# Substitutions in a nanobody against a FeoA-like protein

The target is a bacterial ferrous iron transporter FeoA-like domain-containing protein.

Target sequence: MMPLSSVPPGKYRIAEIAGGRNFLMRLSNMGVLKGDMITVIKPAPGPVIIAKGQTRIGIGPGMANRIYVVPQA

Starting nanobody, numbered sequentially along the chain: EVQLLESGGGEVQPGGSLRLSCAASGFTISDVFMHWYRQAPGKQREWVSTIDEDGITYYAESVKGRFTISRDNAKNTLYLQMSSLRAEDTAVYYCARIQYPPKYSMVWGQGTLVTVKP

Predicted complex (target, then binder):
Amino acid sequence: MMPLSSVPPGKYRIAEIAGGRNFLMRLSNMGVLKGDMITVIKPAPGPVIIAKGQTRIGIGPGMANRIYVVPQA
Amino acid sequence: EVQLLESGGGEVQPGGSLRLSCAASGFTISDVFMHWYRQAPGKQREWVSTIDEDGITYYAESVKGRFTISRDNAKNTLYLQMSSLRAEDTAVYYCARIQYPPKYSMVWGQGTLVTVKP
């Protein structure tokens, strides 16, 4: 698994989210869930911008460090 | 075995241009996202540009409008056309791809040095 803060643009699946209940709820309210298929449009440094379907989501560096992805072919 | 070999680096004056090449072997470059990164002395490696399987291009803000990523699928070769070069573009440039399971890591070339004279 790779932290979302370390990956280049590409297609990924969210494999794990490292955090407690409040962090998971915050991500869920932004539409970010374990198992989601995402495209990274803009990597670190700065906010990581992902696409999930038609929706674009900005993820701050602290949050991105705690979201783990696996590459999708 | 996946291998990447960069070339085309050299010394250039500010405002100048260079084209970098990355010859790929062991895979087809149009099947994956291909990337350029660079590493300036004393700094961490930073993302520069990406081209996806469909030919869609992505650029770091610092190079947008000056650099163009492209590929020649028949030659299995990735390119980075650099123009309007500045001193801050001085770095070793690497082409890269993600290695798929069981390792989730970047595969790098050996790098090619670009020096923009002050």
């Amino acid at each position: 698994m790779m932290p979302l803060s370390s990956v280049p643009p590409g297609k990924y699946r969210i494999a794990e989210i490292a955090g407690g209940r409040n962090f998971l709820m915050r991500l869920s309210n932004m539409g970010v869930l374990k198992g989601d298929m995402i495209t990274v449009i803009k990597p670190a440094p700065g906010p990581v911008i992902i696409a999930k379907g038609q929706t674009r989501i900005g993820i701050g560096p602290g949050m991105a460090n705690r979201i783990y992805v696996v590459p999708q072919a | 075995e996946v291998q990447l070999l960069e070339s085309g680096g050299g010394e250039v004056q500010p405002g100048g241009s260079l084209r970098l090449s990355c010859a790929a072997s062991g895979f087809t470059i149009s099947d994956v996202f291909m990337h350029w990164y660079r590493q300036a002395p004393g700094k961490q490696r930073e993302w520069v540009s990406t081209i996806d399987e469909d030919g869609i291009t992505y650029y770091a803000e610092s190079v947008k409008g000056r650099f163009t990523i492209s590929r020649d699928n028949a030659k299995n070769t990735l390119y980075l056309q650099m123009s309007s070069l500045r001193a801050e573009d001085t770095a070793v440039y690497y082409c890269a791809r993600i290695q798929y399971p069981p390792k989730y890591s970047m595969v790098w070339g050996q790098g090619t040095l670009v020096t923009v004279k002050p």

All structures and binding effects here come from computation, not measurement.

1. The nanobody's Thr50 rests on target Pro9, and its Ile98 on target Pro8, Tyr12 and Pro71. Can I order Thr50→Leu with Ile98→Val without worrying about losing binding? No, predicted binding drops sharply, so the starting design remains the incumbent. No reliable pose emerges, and the substitutions' effects cannot be separated.

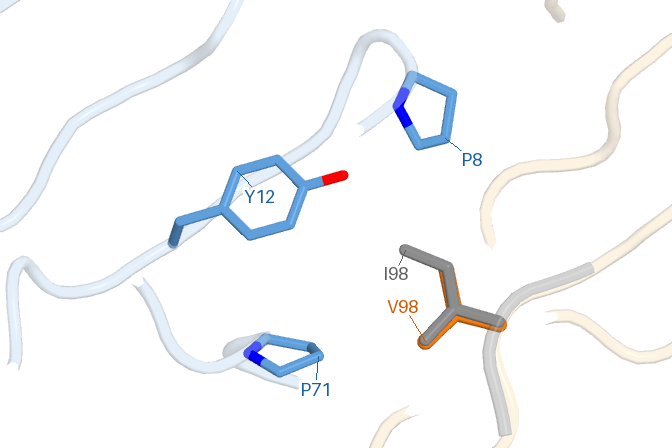
Ile98→Val overlaid on the earlier pose, with the old side chain gray, the new one orange, and target Pro8, Tyr12 and Pro71 blue. Each close-up shows one of several predicted models, with close polar atoms joined by dashes; the discussion ignores those that don't recur across predictions.

2. The binder's His35, in CDR1, shares target Pro8 with Ile98, in CDR3. Would His35→Phe with Ile98→Leu make binding worse or better? Far worse, by prediction. The candidate has no convincing placement on the target, and either substitution could be responsible.

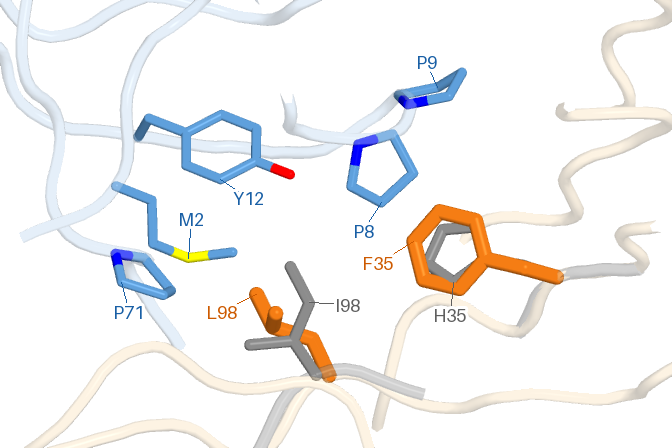
His35→Phe and Ile98→Leu on the earlier pose, beside target Pro8, Pro9, Tyr12 and Pro71.

3. Phe33 in CDR1 lies across target Pro9, Gly10 and Lys11. Is Phe33→Trp likely to gain or lose affinity? It is predicted to gain, and becomes the incumbent. Tryptophan keeps those contacts and adds target Thr39, so its larger ring probably helps by covering more surface.

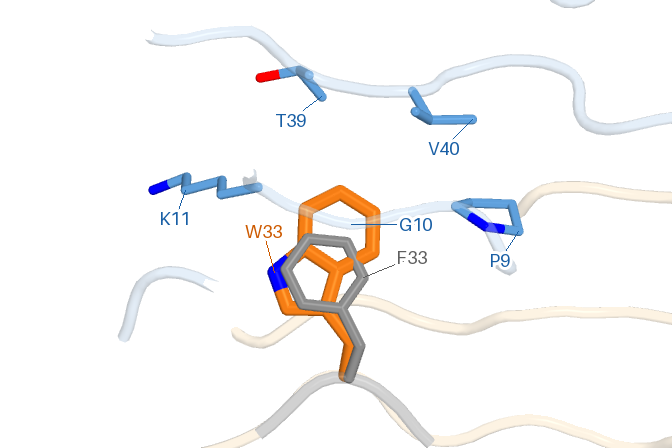
Phe33→Trp with target Pro9, Gly10, Lys11 and Thr39.

4. Pro101 in CDR3 makes no lasting contact with the target. Is Pro101→Asn worth synthesizing for tighter binding? No, it is expected to bind far worse. The complex is left uncertain. Proline restricts the backbone, so it may hold the loop in shape for its neighbors.

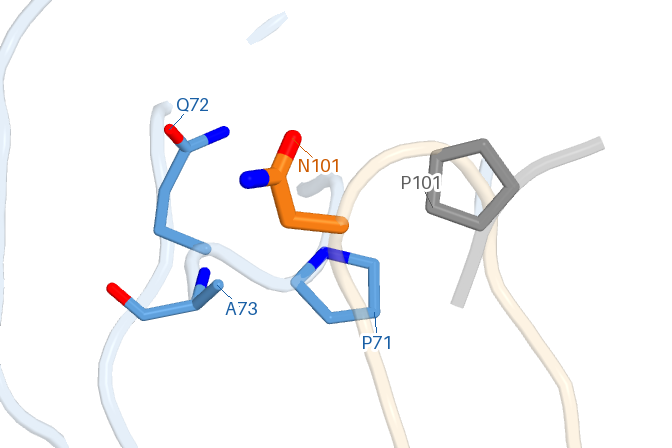
Pro101→Asn on the earlier pose, near target Pro71, Gln72 and Ala73.

5. Tyr104 in CDR3 touches target Met2, Val70 and Pro71. Can I order Tyr104→Pro without risking binding? Yes, predicted binding improves, and the substitution joins Trp33 in the incumbent. Proline keeps target Met2 and Pro71, while binder His35 gains target Pro9 and binder Tyr100 loses target Ala73. A stiffer loop may explain more than these contacts do.

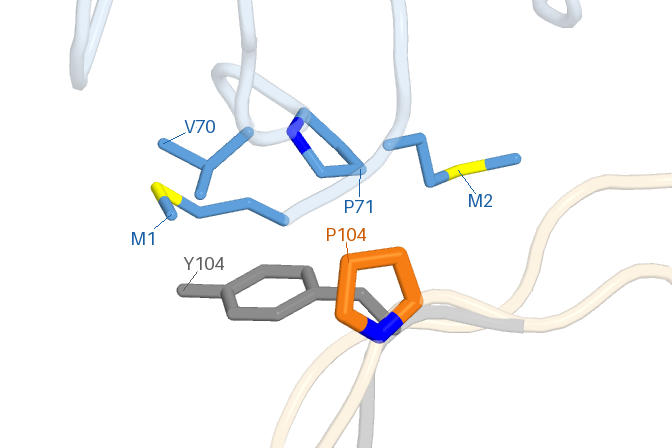
Tyr104→Pro with target Met2, Val70 and Pro71.

6. The binder's His35 now sits against target Pro8 and Pro9. Hypothetically, would His35→Ile weaken binding or strengthen it? Modelled binding weakens greatly, with no dependable pose. A branched aliphatic side chain may be a poor replacement for a flat, polar ring against these prolines.

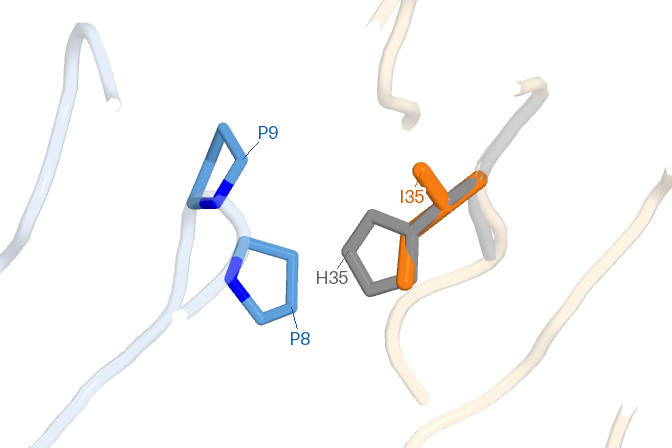
His35→Ile on the earlier pose, with target Pro8 and Pro9.

7. Ile56 in CDR2 has no consistent partner on the target. Should Ile56→Ala gain or lose affinity? Likely neither: computed affinity holds, and the incumbent stays. Alanine also makes no stable contact, which suggests this side chain matters little to the interface.

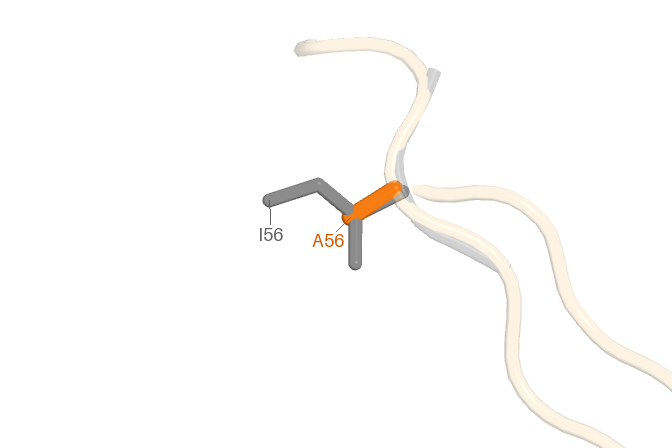
Ile56→Ala, with no target residue close enough to draw.

8. In the incumbent, Ile98 meets target Tyr12 and Pro71. Is Ile98→Tyr worth making if I want tighter binding? No, predicted binding is much worse. Tyrosine and binder Met106 both pick up target Met2, but binder Pro104 loses it, and binder His35 loses target Pro9. The bulky ring may displace neighboring packing.

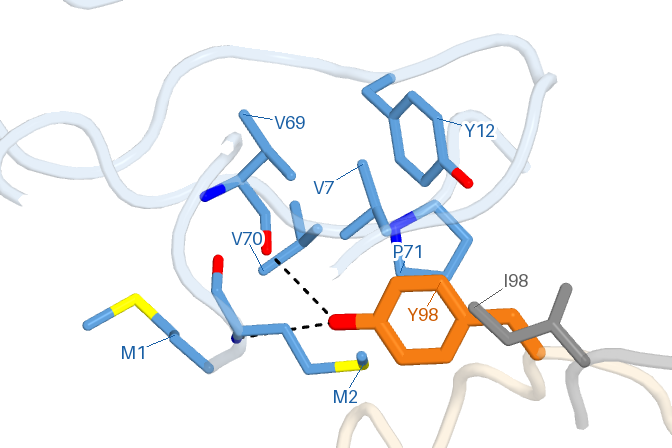
Ile98→Tyr among target Met2, Tyr12 and Pro71.

9. Ser105 in CDR3 does not regularly touch the target. Can I safely order Ser105→Arg? Yes, binding is expected to hold steady, though the incumbent is kept. Arginine finds no lasting partner either. Elsewhere, binder Tyr100 gains target Val70, binder Pro104 gains target Met1 and binder His35 loses target Pro9, apparently to little net effect.

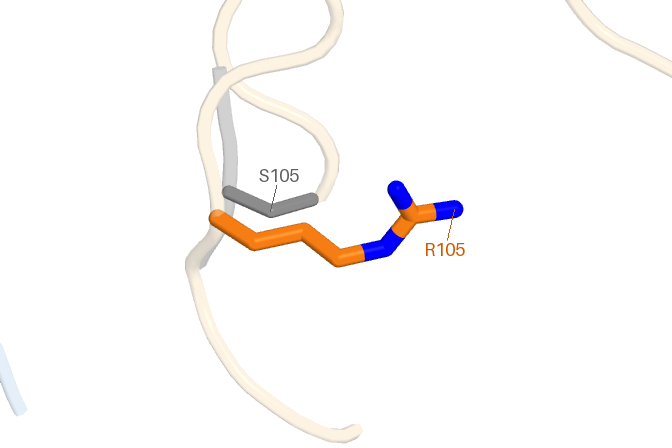
Ser105→Arg, with no target residue near enough to show.

10. Back at the binder histidine against target Pro8 and Pro9, would His35→Glu make binding worse or better? Much worse, the prediction says, and no clear binding pose appears. Burying a negative charge against nonpolar proline rings is probably costly.

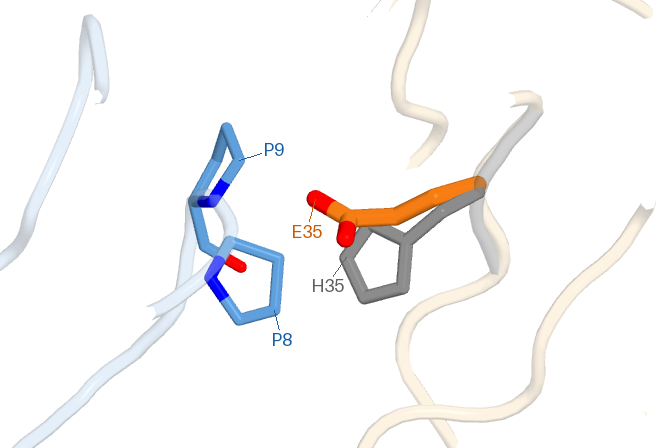
His35→Glu on the earlier pose, with target Pro8 and Pro9.

11. The binder's Tyr100, in CDR3, leans on target Pro71, while its His35 covers target Pro8 and Pro9. Is His35→Val with Tyr100→Trp likely to gain or lose affinity? It is predicted to lose heavily, with no trustworthy pose. Earlier results make the missing histidine a suspect, but tryptophan's own effect is unknown.

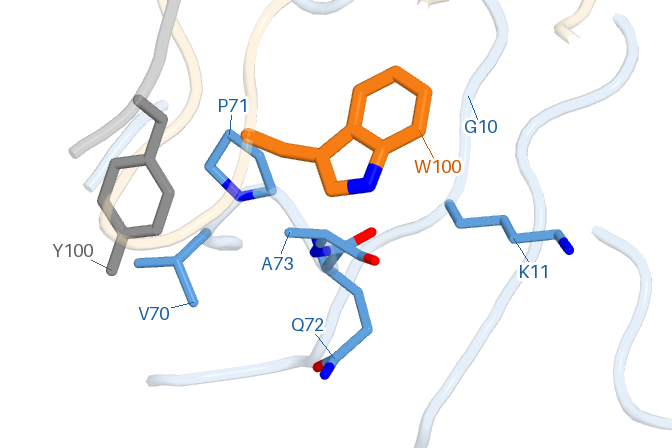
Tyr100→Trp on the earlier pose, near target Lys11, Pro71, Gln72 and Ala73.

12. Is Tyr100→Arg, which replaces the binder's ring on target Pro71, worth synthesizing for tighter binding? No, it is modelled to bind worse. Arginine only grazes target Ala73, so the likely cost is the loss of aromatic packing against the proline.

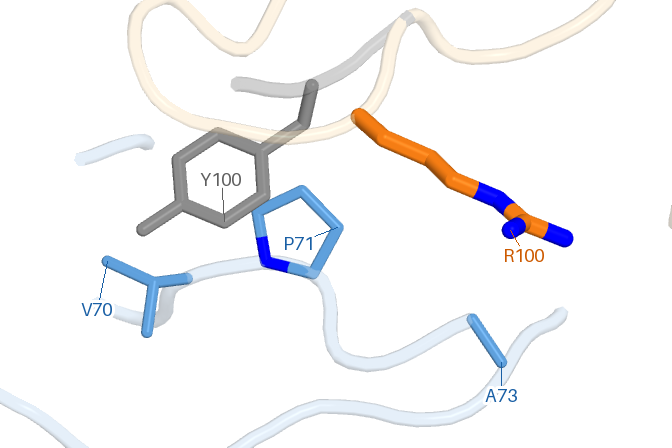
Tyr100→Arg with target Val70, Pro71 and Ala73.

13. Thr50 in CDR2 still contacts target Pro9. Can I order Thr50→Ile without worrying about binding? No, computed binding falls steeply, and the nanobody cannot be placed with confidence. Isoleucine is larger and lacks the hydroxyl, so either crowding or lost polarity could be the cause.

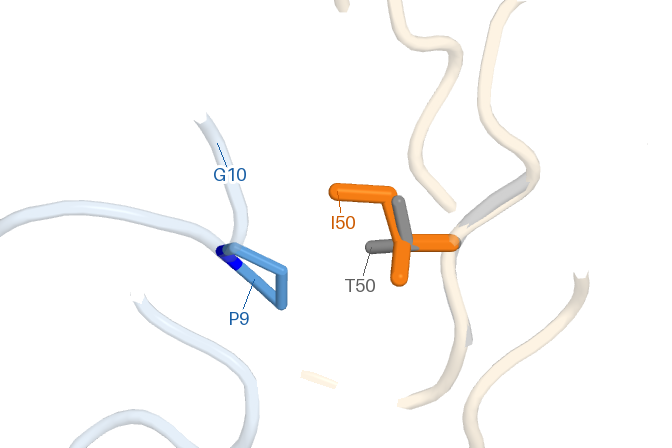
Thr50→Ile on the earlier pose, beside target Pro9 and Gly10.

14. The binder's Ile98 touches target Tyr12 and Pro71, while its Pro101 has no regular contact. Would Ile98→Phe with Pro101→Asn make binding worse or better? Predicted binding is far worse, and the pose is unresolved. Pro101→Asn does similar damage alone, so this says little about phenylalanine.

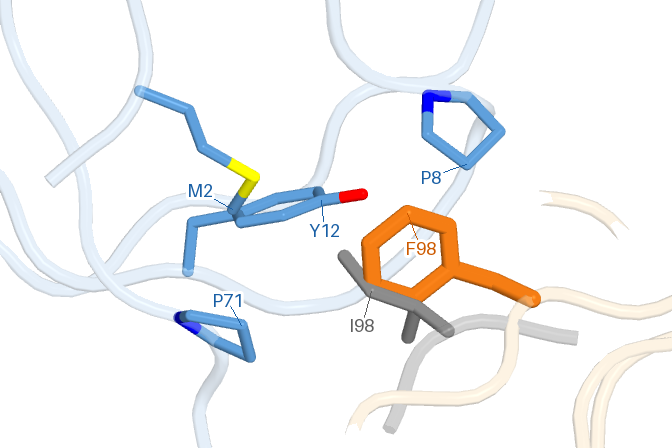
Ile98→Phe with target Met2, Pro8, Tyr12 and Pro71.

15. The incumbent still has Thr50 on target Pro9 and Ile98 on target Tyr12 and Pro71. Is Thr50→Ser with Ile98→Leu likely to gain or lose affinity? A gain is predicted, and both are carried forward. Serine keeps target Pro9, while leucine adds target Met2 and Pro8 to isoleucine's contacts. Binder Trp47 gains target Lys42, and binder Trp33 loses target Lys11. Leucine branches farther from the backbone and may fit better, though this pair alone cannot assign credit.

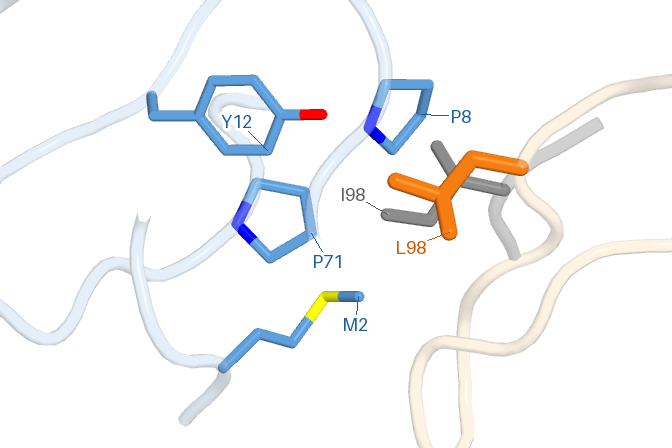
Ile98→Leu with target Met2, Pro8, Tyr12 and Pro71.

16. The binder's Leu98 nestles among target Met2, Pro8, Tyr12 and Pro71. Is Leu98→Phe worth making for tighter binding? No, it is expected to bind worse. Phenylalanine reaches the same residues, but binder His35 loses target Pro8, again suggesting that a ring here disturbs its neighbors.

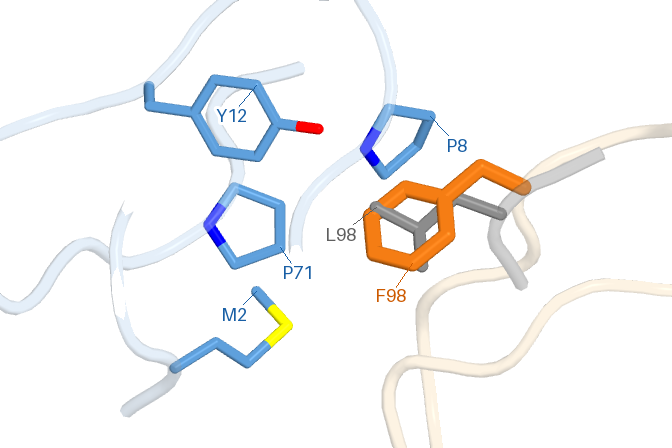
Leu98→Phe with target Met2, Pro8, Tyr12 and Pro71.

17. The binder's Ser50 lies against target Pro9. Can I order Ser50→Thr without losing binding? Yes, predicted binding holds about steady, and the incumbent stays. Threonine keeps that contact, and binder Trp33 regains target Lys11. Since serine and threonine look interchangeable, Ile98→Leu probably accounts for the gain in candidate 15.

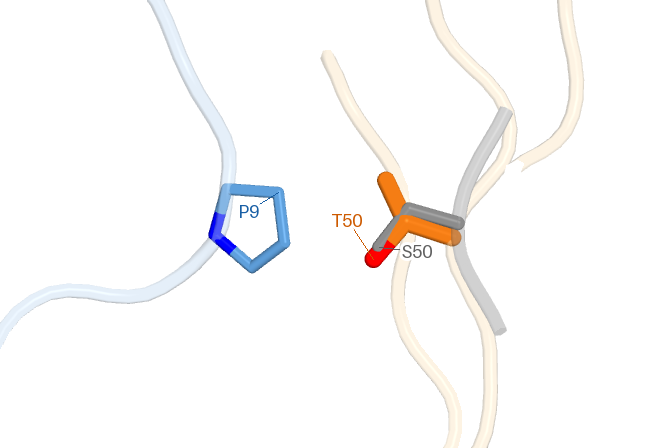
Ser50→Thr beside target Pro9.

The best design overall is candidate 15, carrying Phe33→Trp, Thr50→Ser, Ile98→Leu and Tyr104→Pro. It is predicted to bind far better than the start, although confidence in its modelled interface is only moderate.

Final sequence: EVQLLESGGGEVQPGGSLRLSCAASGFTISDVWMHWYRQAPGKQREWVSSIDEDGITYYAESVKGRFTISRDNAKNTLYLQMSSLRAEDTAVYYCARLQYPPKPSMVWGQGTLVTVKP

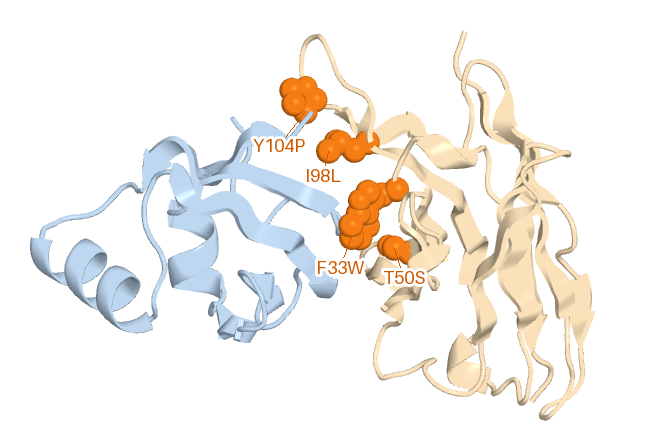
The final complex, with the target pale blue, the binder pale orange and the side chains that differ from the start as orange spheres.

What does this target want from a binder? The predictions favor close, largely nonpolar packing around its Pro8, Pro9 and Pro71. In CDR1, that means a broad Trp33 reaching from target Pro9 to Thr39, and His35 against target Pro8 and Pro9. Binder position 50 suits a small hydroxyl side chain, serine or threonine. The binder's Trp47 covers target Pro9, Lys42 and Pro43, its Tyr58 meets target Ile41, and its Met106 meets target Pro8, though no candidate tests these three.

In CDR3, the predictions favor leucine at 98 among target Met2, Pro8, Tyr12 and Pro71, tyrosine at 100 against target Pro71, and prolines at 101 and 104, which may shape the loop. They weigh against replacing the binder's His35, and against a larger aliphatic residue at its position 50, an aromatic ring at 98 or arginine at 100. A lack of contact does not make a residue free to change: binder positions 56 and 105 tolerate the substitutions tried, but Pro101→Asn carries a large predicted cost.